The target is a TetR family transcriptional regulator C-terminal domain-containing protein from Methylophaga: MIVFLLNTQHSPITRIRHYLEAGLQRIEAGQCKRGCLIGTLGQELSSQNETFRSRLDAVFETWKQQFSRCLQAAIHDGELPDDADIGALAEFLLSGWQGAILRAKMQQNVAPIRAFIHLMFKHVLTNQTARIE

The starting design is a 72-residue minibinder: SPDYSGWSEEEKDEAMDELAEKLIAALRRHKADPSAETQAEVDKAMSEFLDILADNMGMEEVMDVAAAILNN

In silico complex, binder last:
């Protein structure tokens, strides 16, 4: 999945779009099928919970850092305004993506993920503020 | 970390299952014999599992693992 964020054949914003669309395709295909194994792992991790929680948070920070690198390149390439708040955008991208996935799992429908992707690239990751009419 | 580029989704899923089973086994060995050696085995297996989650799988899998921890 991270390979999409490194593909310099595409603009920085297009790299992020391809990353999210690949995630949508995985979820839509139902490729996460590990309920029993993940449940067993969660039970065994209870004695290591603090260590694993901290390392899992580091995984999320790694993703946030990769998004931030693309967003910084997007400023350089003119796809985002020079004064874009990269930290806030990266955090919103990470948290919003997680929330959309949670909602899609609850509804058994990818509509929340499609809506997140649409609004993200229509209104958030753009060089112009959308005007309300 | 192994290079998973060019792997099919089925191959990555299989590798993730193997790494999850390896981590479970390491956790059970450490529980049976708490020592620096068995803790080092847990740490290594944990790193391998987190690497495939972070770099080669999707955020959905990481969120499923997170939910499993928070519920236990």
């Amino acid at each position: 999945m991270i390979v999409f964020l490194l593909n310099t054949q595409h603009s920085p914003i297009t790299r992020i779009r391809h990353y999210l669309e690949a995630g949508l395709q995985r979820i839509e295909a139902g490729q996460c099928k590990r309920g029993c194994l993940i449940g067993t792992l969660g039970q065994e991790l209870s004695s290591q919970n603090e260590t694993f929680r901290s390392r899992l948070d580091a995984v999320f920070e790694t993703w946030k850092q990769q998004f931030s690198r693309c967003l910084q390149a997007a400023i350089h390439d003119g796809e985002l305004p020079d004064d874009a708040d990269i930290g806030a955008l990266a955090e919103f991208l990470l948290s919003g993506w997680q929330g959309a996935i949670l909602r899609a799992k609850m509804q058994q429908n990818v509509a929340p993920i499609r809506a997140f992707i649409h609004l993200m690239f229509k209104h958030v990751l753009t060089n112009q503020t959308a005007r309300i009419e | 970390s192994p290079d998973y580029s060019g792997w099919s989704e089925e191959e990555k899923d299989e590798a993730m299952d193997e790494l999850a089973e390896k981590l479970i086994a390491a956790l059970r060995r450490h529980k049976a014999d708490p020592s620096a050696e068995t803790q080092a085995e847990v740490d290594k297996a944990m790193s391998e599992f987190l690497d495939i989650l972070a770099d080669n799988m999707g955020m959905e899998e990481v969120m499923d693992v997170a939910a499993a921890i928070l519920n236990n």

The binder's three helices meet a mostly helical site. Helix 1 runs from target Arg26 and Arg34 past Leu37 and Leu41, helix 2 crosses target Phe52 and Arg55, and helix 3 reaches target Trp63, Ile101 and Lys105. All structures and binding outcomes here are computed, and none has been measured.

## Round 1: D13W + F49Y

Would D13W + F49Y be a stronger or weaker candidate than the starting design?

Result: Neither; predicted binding is about equal, so the start remains the running best. Binder Asp13 forms salt bridges with target Arg26 and Arg34, whereas tryptophan packs against them, perhaps compensating for the lost charge. Binder Tyr49 keeps phenylalanine's contacts with target Leu41 and Phe52.

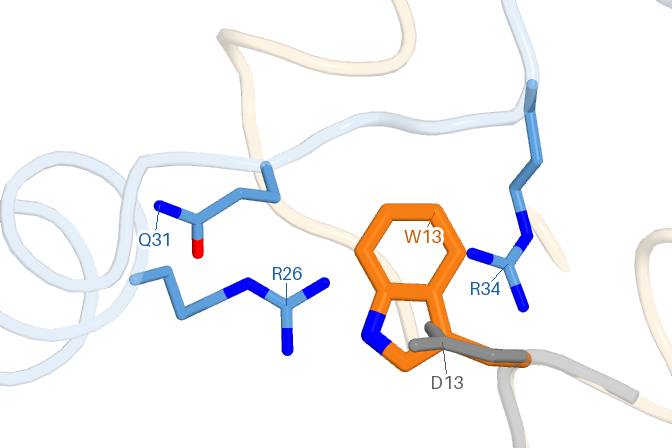
D13W beside target Arg26 and Arg34, with the old side chain gray, the new one orange and target residues blue. In every panel, a dashed line is a polar contact in that particular model; the text counts only contacts that most of the models share.

## Round 2: E60M

Does E60M improve binding?

Result: No, it is predicted to be roughly neutral and is not kept. Methionine preserves binder Glu60's packing on target Ile27 and Ile101 but gives up its salt bridge to Lys105, which seems dispensable here.

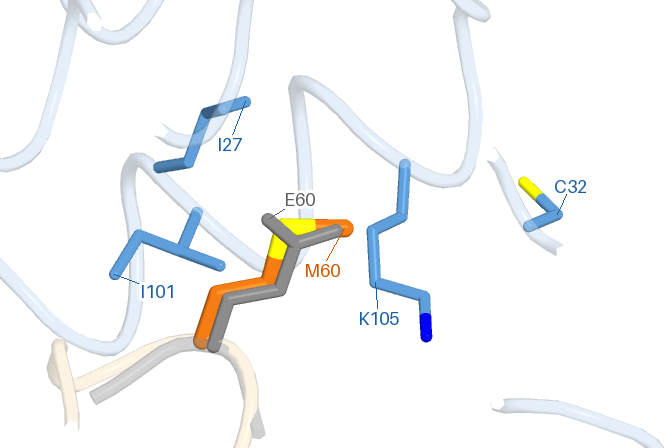
E60M with target Ile27, Ile101 and Lys105.

## Round 3: E14D + A54L

Does E14D + A54L gain or lose affinity against the running best?

Result: It loses predicted affinity and is dropped. Binder position 14 has no steady contact either way. Replacing binder Ala54 with leucine extends packing from target Val59 to Ile2, Thr62 and Trp63, but loses a backbone hydrogen bond to Trp63. That loss may matter, though neither mutation is tested alone.

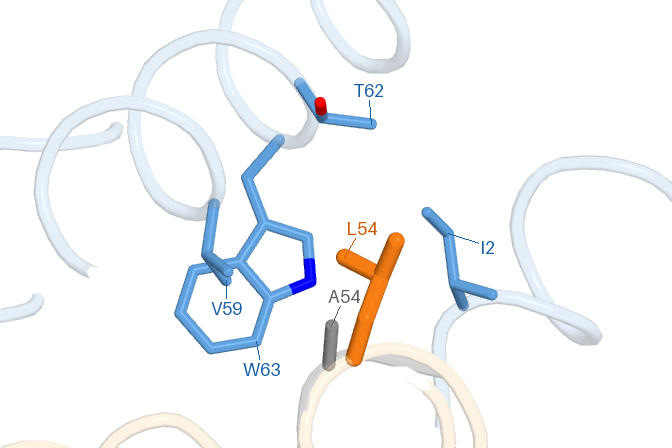
A54L with target Ile2, Val59, Thr62 and Trp63.

## Round 4: E60W + I69W

Can you tell whether E60W + I69W loses or gains affinity?

Result: Predicted affinity falls sharply, and no reliable pose emerges. In the running best, binder Glu60 lies against target Ile27 and Ile101, and binder Ile69 against target Leu45 and Phe52. Tryptophan may be too bulky for either spot.

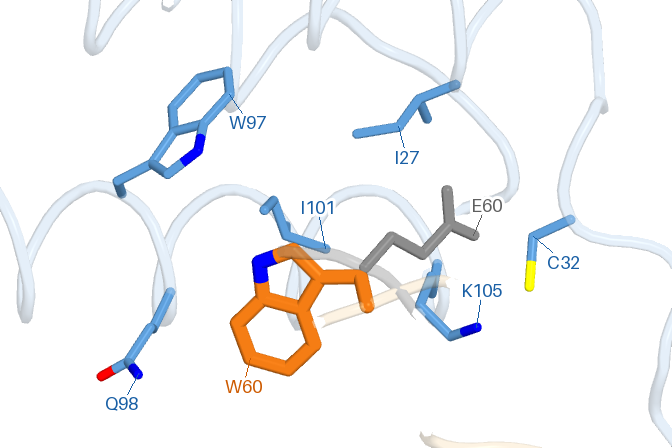
E60W overlaid on the earlier pose, near target Ile27, Ile101 and Lys105.

## Round 5: L23R + E60V

Will L23R + E60V bind the target worse?

Result: Yes, far worse by prediction, with no convincing placement. Arginine puts a charge where binder Leu23 rests on hydrophobic target Leu41. Valine at binder position 60 cannot form a salt bridge and is a poor helix former. Either could be responsible.

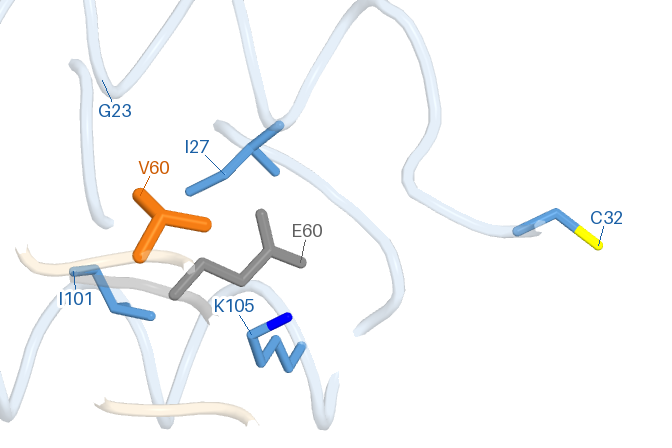
E60V with target Ile27, Ile101 and Lys105.

## Round 6: A54K + G58R

Could you order A54K + G58R without worrying about losing binding?

Result: Predicted binding improves, making this the running best. Binder Lys54 keeps the backbone hydrogen bond to target Trp63 and packs on Val59 and Thr62. In the binder's loop, Gly58 only grazes the target, while arginine packs on target Met1 and Arg26, despite the latter's like charge.

Neighbouring binder Met57 gains packing on target Ile2 and Leu5 and a backbone hydrogen bond to Tyr19. A better-seated loop may outweigh the salt bridges lost at target Arg26, but the credit belongs to the pair.

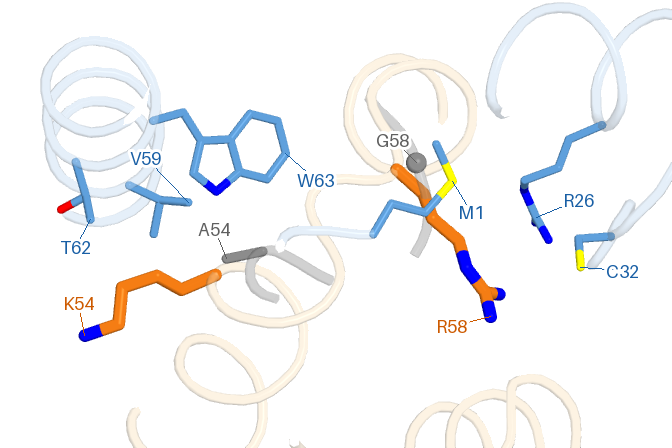
A54K + G58R with target Met1, Arg26, Val59, Thr62 and Trp63.

## Round 7: V62L

Would V62L make a stronger or weaker candidate?

Result: Stronger, the prediction says, and it is carried forward. Binder Val62 packs on target Leu56, Phe60 and Trp63; leucine keeps these and also reaches Val59. The longer side chain probably fills this hydrophobic patch better, and leucine suits a helix.

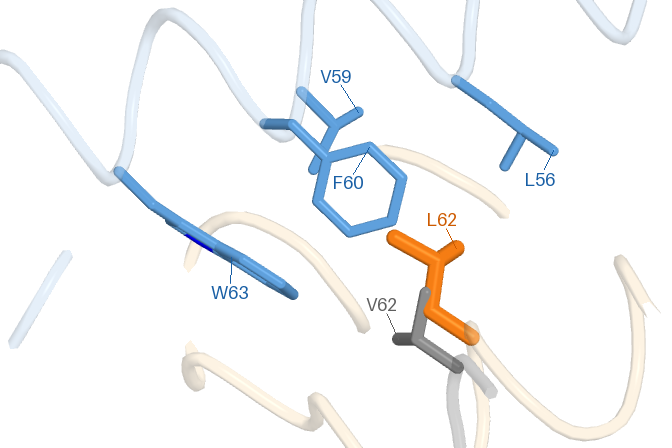
V62L with target Leu56, Val59, Phe60 and Trp63.

## Round 8: D13E + M59R

Does D13E + M59R improve binding?

Result: No, predicted binding is much worse, and the pose is uncertain. Binder Glu13 retains the charge that pairs with target Arg34. Binder Met59, however, nestles among target Phe60, Trp63, Trp97 and Ile101. Burying arginine there is the likelier problem, though the pair cannot be separated.

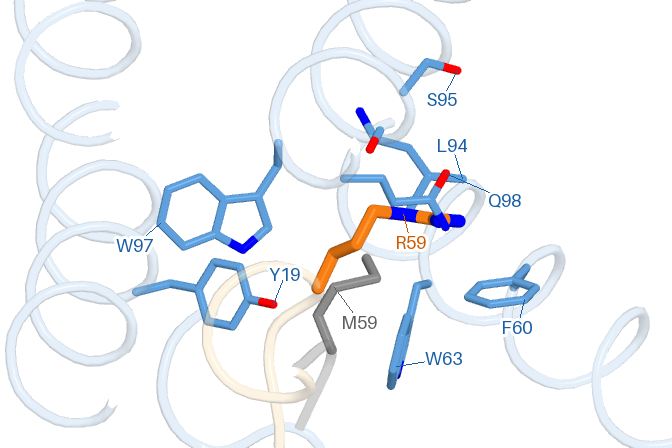
M59R overlaid on the earlier pose, near target Phe60, Trp63 and Trp97.

## Round 9: K12M + M59F

Does K12M + M59F gain or lose affinity?

Result: It is expected to lose affinity and is set aside. Binder position 12 makes no lasting contact before or after. Binder Phe59 picks up target Leu94 but loses Phe60 and Ile101, so a rigid ring may fit less well than flexible methionine.

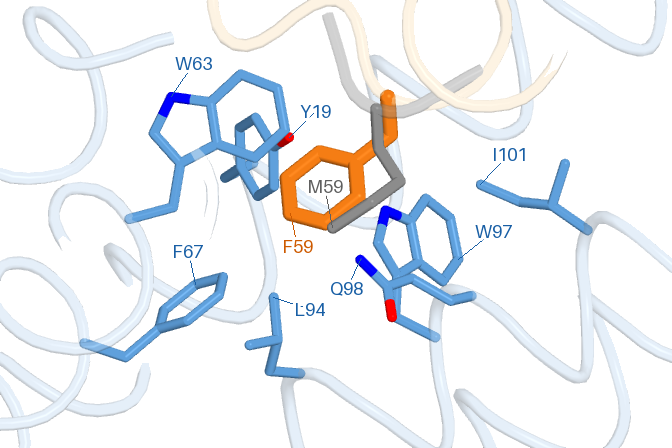
M59F with target Trp63, Leu94, Trp97 and Ile101.

## Round 10: N72F

Which way does N72F move affinity, if at all?

Result: Down, by prediction, so it is rejected. Neither residue at the binder's C-terminus holds a steady contact in these models. Contacts around target Arg26 rearrange, but they do not clearly explain the drop.

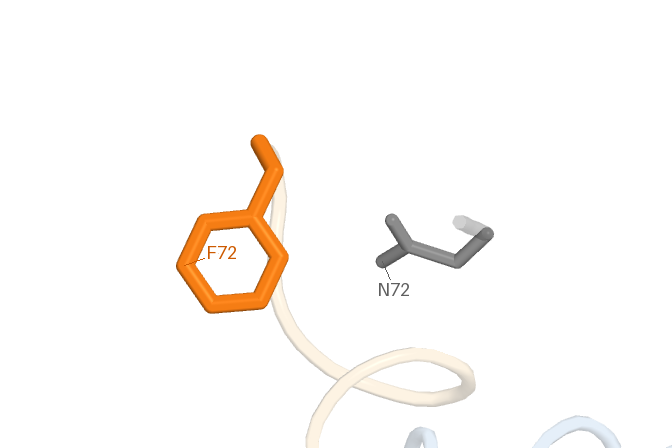
N72F, with the old binder overlaid on the new pose and no target residue close enough to draw.

## Round 11: R58N + A66R

Is R58N + A66R going to bind worse?

Result: Yes, the predicted loss is large. Binder Asn58 touches target Met1, without arginine's packing on Arg26 or its nearby like charges. Binder Ala66 only brushes target Leu56, while arginine gains a salt bridge to target Asp57 and packing on Phe60. Yet binder Met57 loses its hold on target Ile2, Leu5 and Tyr19, suggesting that the pair unseats the loop.

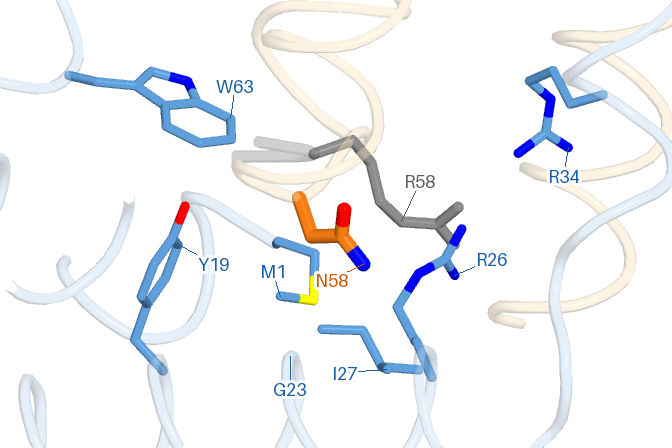
R58N with target Met1, Tyr19, Arg26 and Arg34.

## Round 12: D55N

Could you order D55N and expect to keep binding?

Result: No, predicted binding drops. Binder Asp55 packs on target Met1 and hydrogen-bonds to its backbone, whereas asparagine merely skims Ile2. The negative charge may help hold the target's N-terminus.

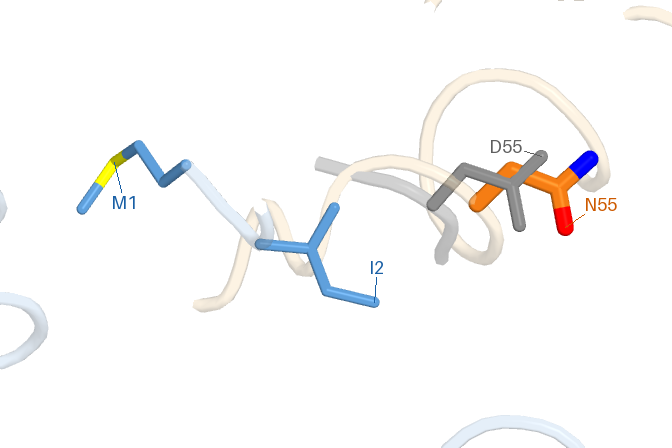
D55N with target Met1 and Ile2.

## Round 13: I69V

Would I69V be a stronger or weaker candidate?

Result: Stronger in the model, and it becomes the running best. Binder Val69 keeps isoleucine's packing on target Leu45 and Phe52 but leaves Asn49. The smaller side chain may let the helices resettle: binder Val42 now meets target Gln48, and binder Asp55 gains a backbone hydrogen bond with target Val3.

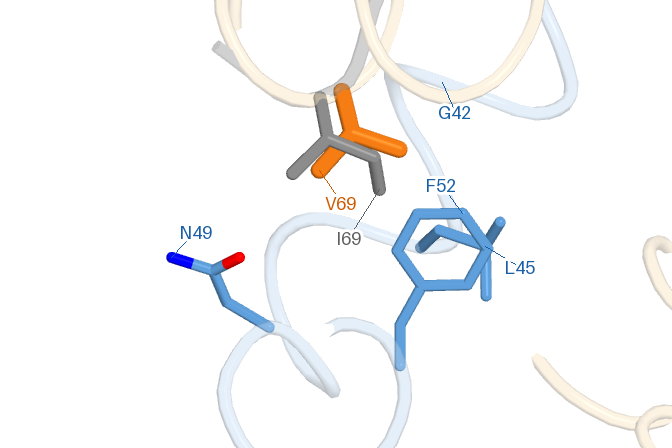
I69V with target Leu45, Asn49 and Phe52.

## Round 14: F49H

Does F49H improve binding?

Result: No, predicted binding is far worse, with no dependable pose. Binder Phe49 rests on target Leu41. Tyrosine is tolerated there in round 1, alongside D13W, so histidine's smaller, more polar ring probably offers too little hydrophobic surface.

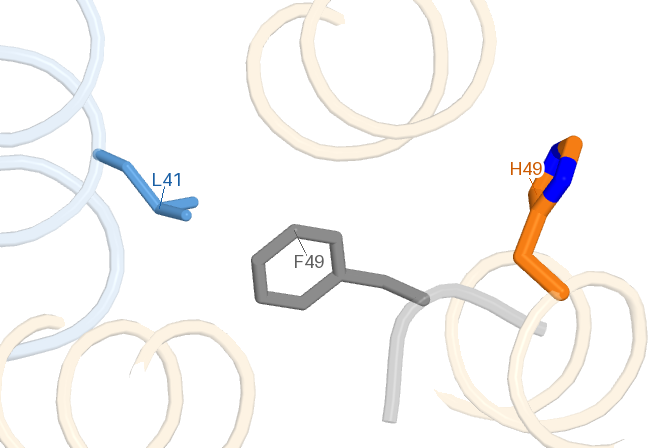
F49H overlaid on the earlier pose, beside target Leu41.

## Round 15: A20S + E60M

Does A20S + E60M gain or lose affinity?

Result: Predicted affinity drops steeply. Binder Ser20 still touches target Leu37, but brings a hydroxyl to a hydrophobic contact. Binder Met60 keeps target Ile27 and Ile101 and adds Lys105, while losing the salt bridge Glu60 now makes to target Arg26. E60M is neutral in round 2, which casts suspicion on serine, but the background has since changed.

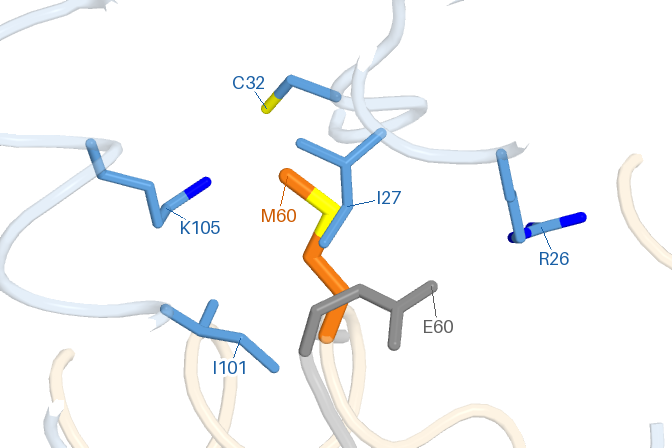
E60M with target Arg26, Ile27, Ile101 and Lys105.

## Round 16: H30G

Would you expect H30G to lose or gain affinity?

Result: It loses predicted affinity and is not kept. Binder His30 has only a glancing contact with target Gln48, and glycine has no steady one. Glycine may loosen helix 1; binder Asp55 also loses its contacts with target Met1 and Val3.

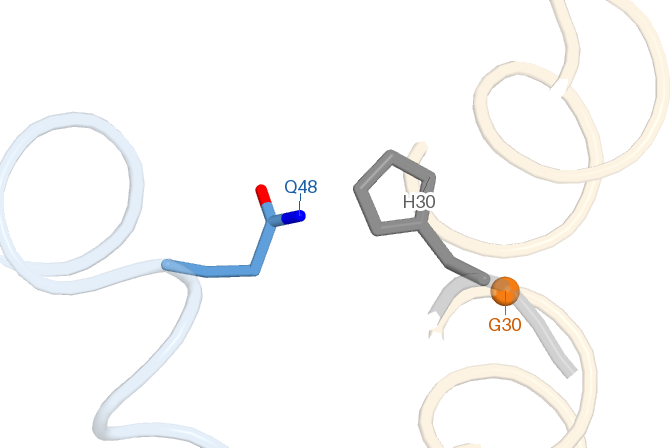
H30G beside target Gln48.

## What the predictions favor

The best design carries A54K + G58R + V62L + I69V. It has a confidently modelled interface and far better predicted binding than the start: SPDYSGWSEEEKDEAMDELAEKLIAALRRHKADPSAETQAEVDKAMSEFLDILKDNMRMEELMDVAAAVLNN

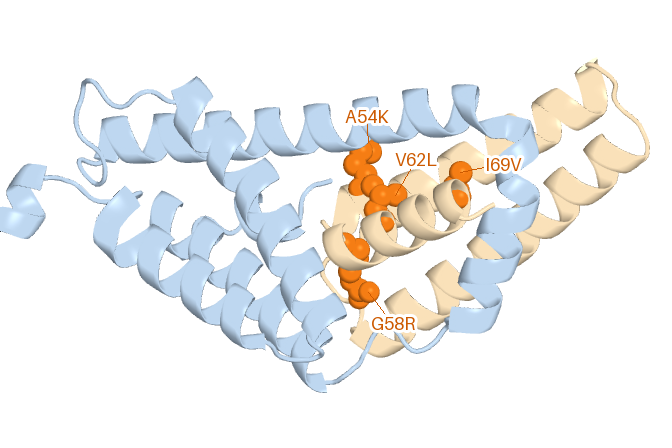
The final complex, with the target pale blue, the binder pale orange and side chains that differ from the start as orange spheres.

The predictions favor hydrophobic side chains sized to each spot. On the binder, that means flexible Met59 among target Trp63, Trp97 and Ile101, Leu62 against target Leu56 and Phe60, and compact Val69 on target Leu45 and Phe52. Binder Ala20 covers target Leu37, while binder Leu23 and Phe49 cover target Leu41.

They also favor binder Lys54 together with Arg58, with Asp55 holding target Met1 and binder Met57 seated against target Ile2, Leu5 and Tyr19. Acidic binder residues complement target Arg26, Arg34 and Lys105, though some of these salt bridges appear expendable.

The changes to avoid are histidine at binder position 49, asparagine at 55, glycine at 30 and phenylalanine at 72. On the weaker evidence of paired mutations, the predictions also discourage polar or charged residues at binder positions 20, 23 and 59, and bulky rings at 59, 60 and 69.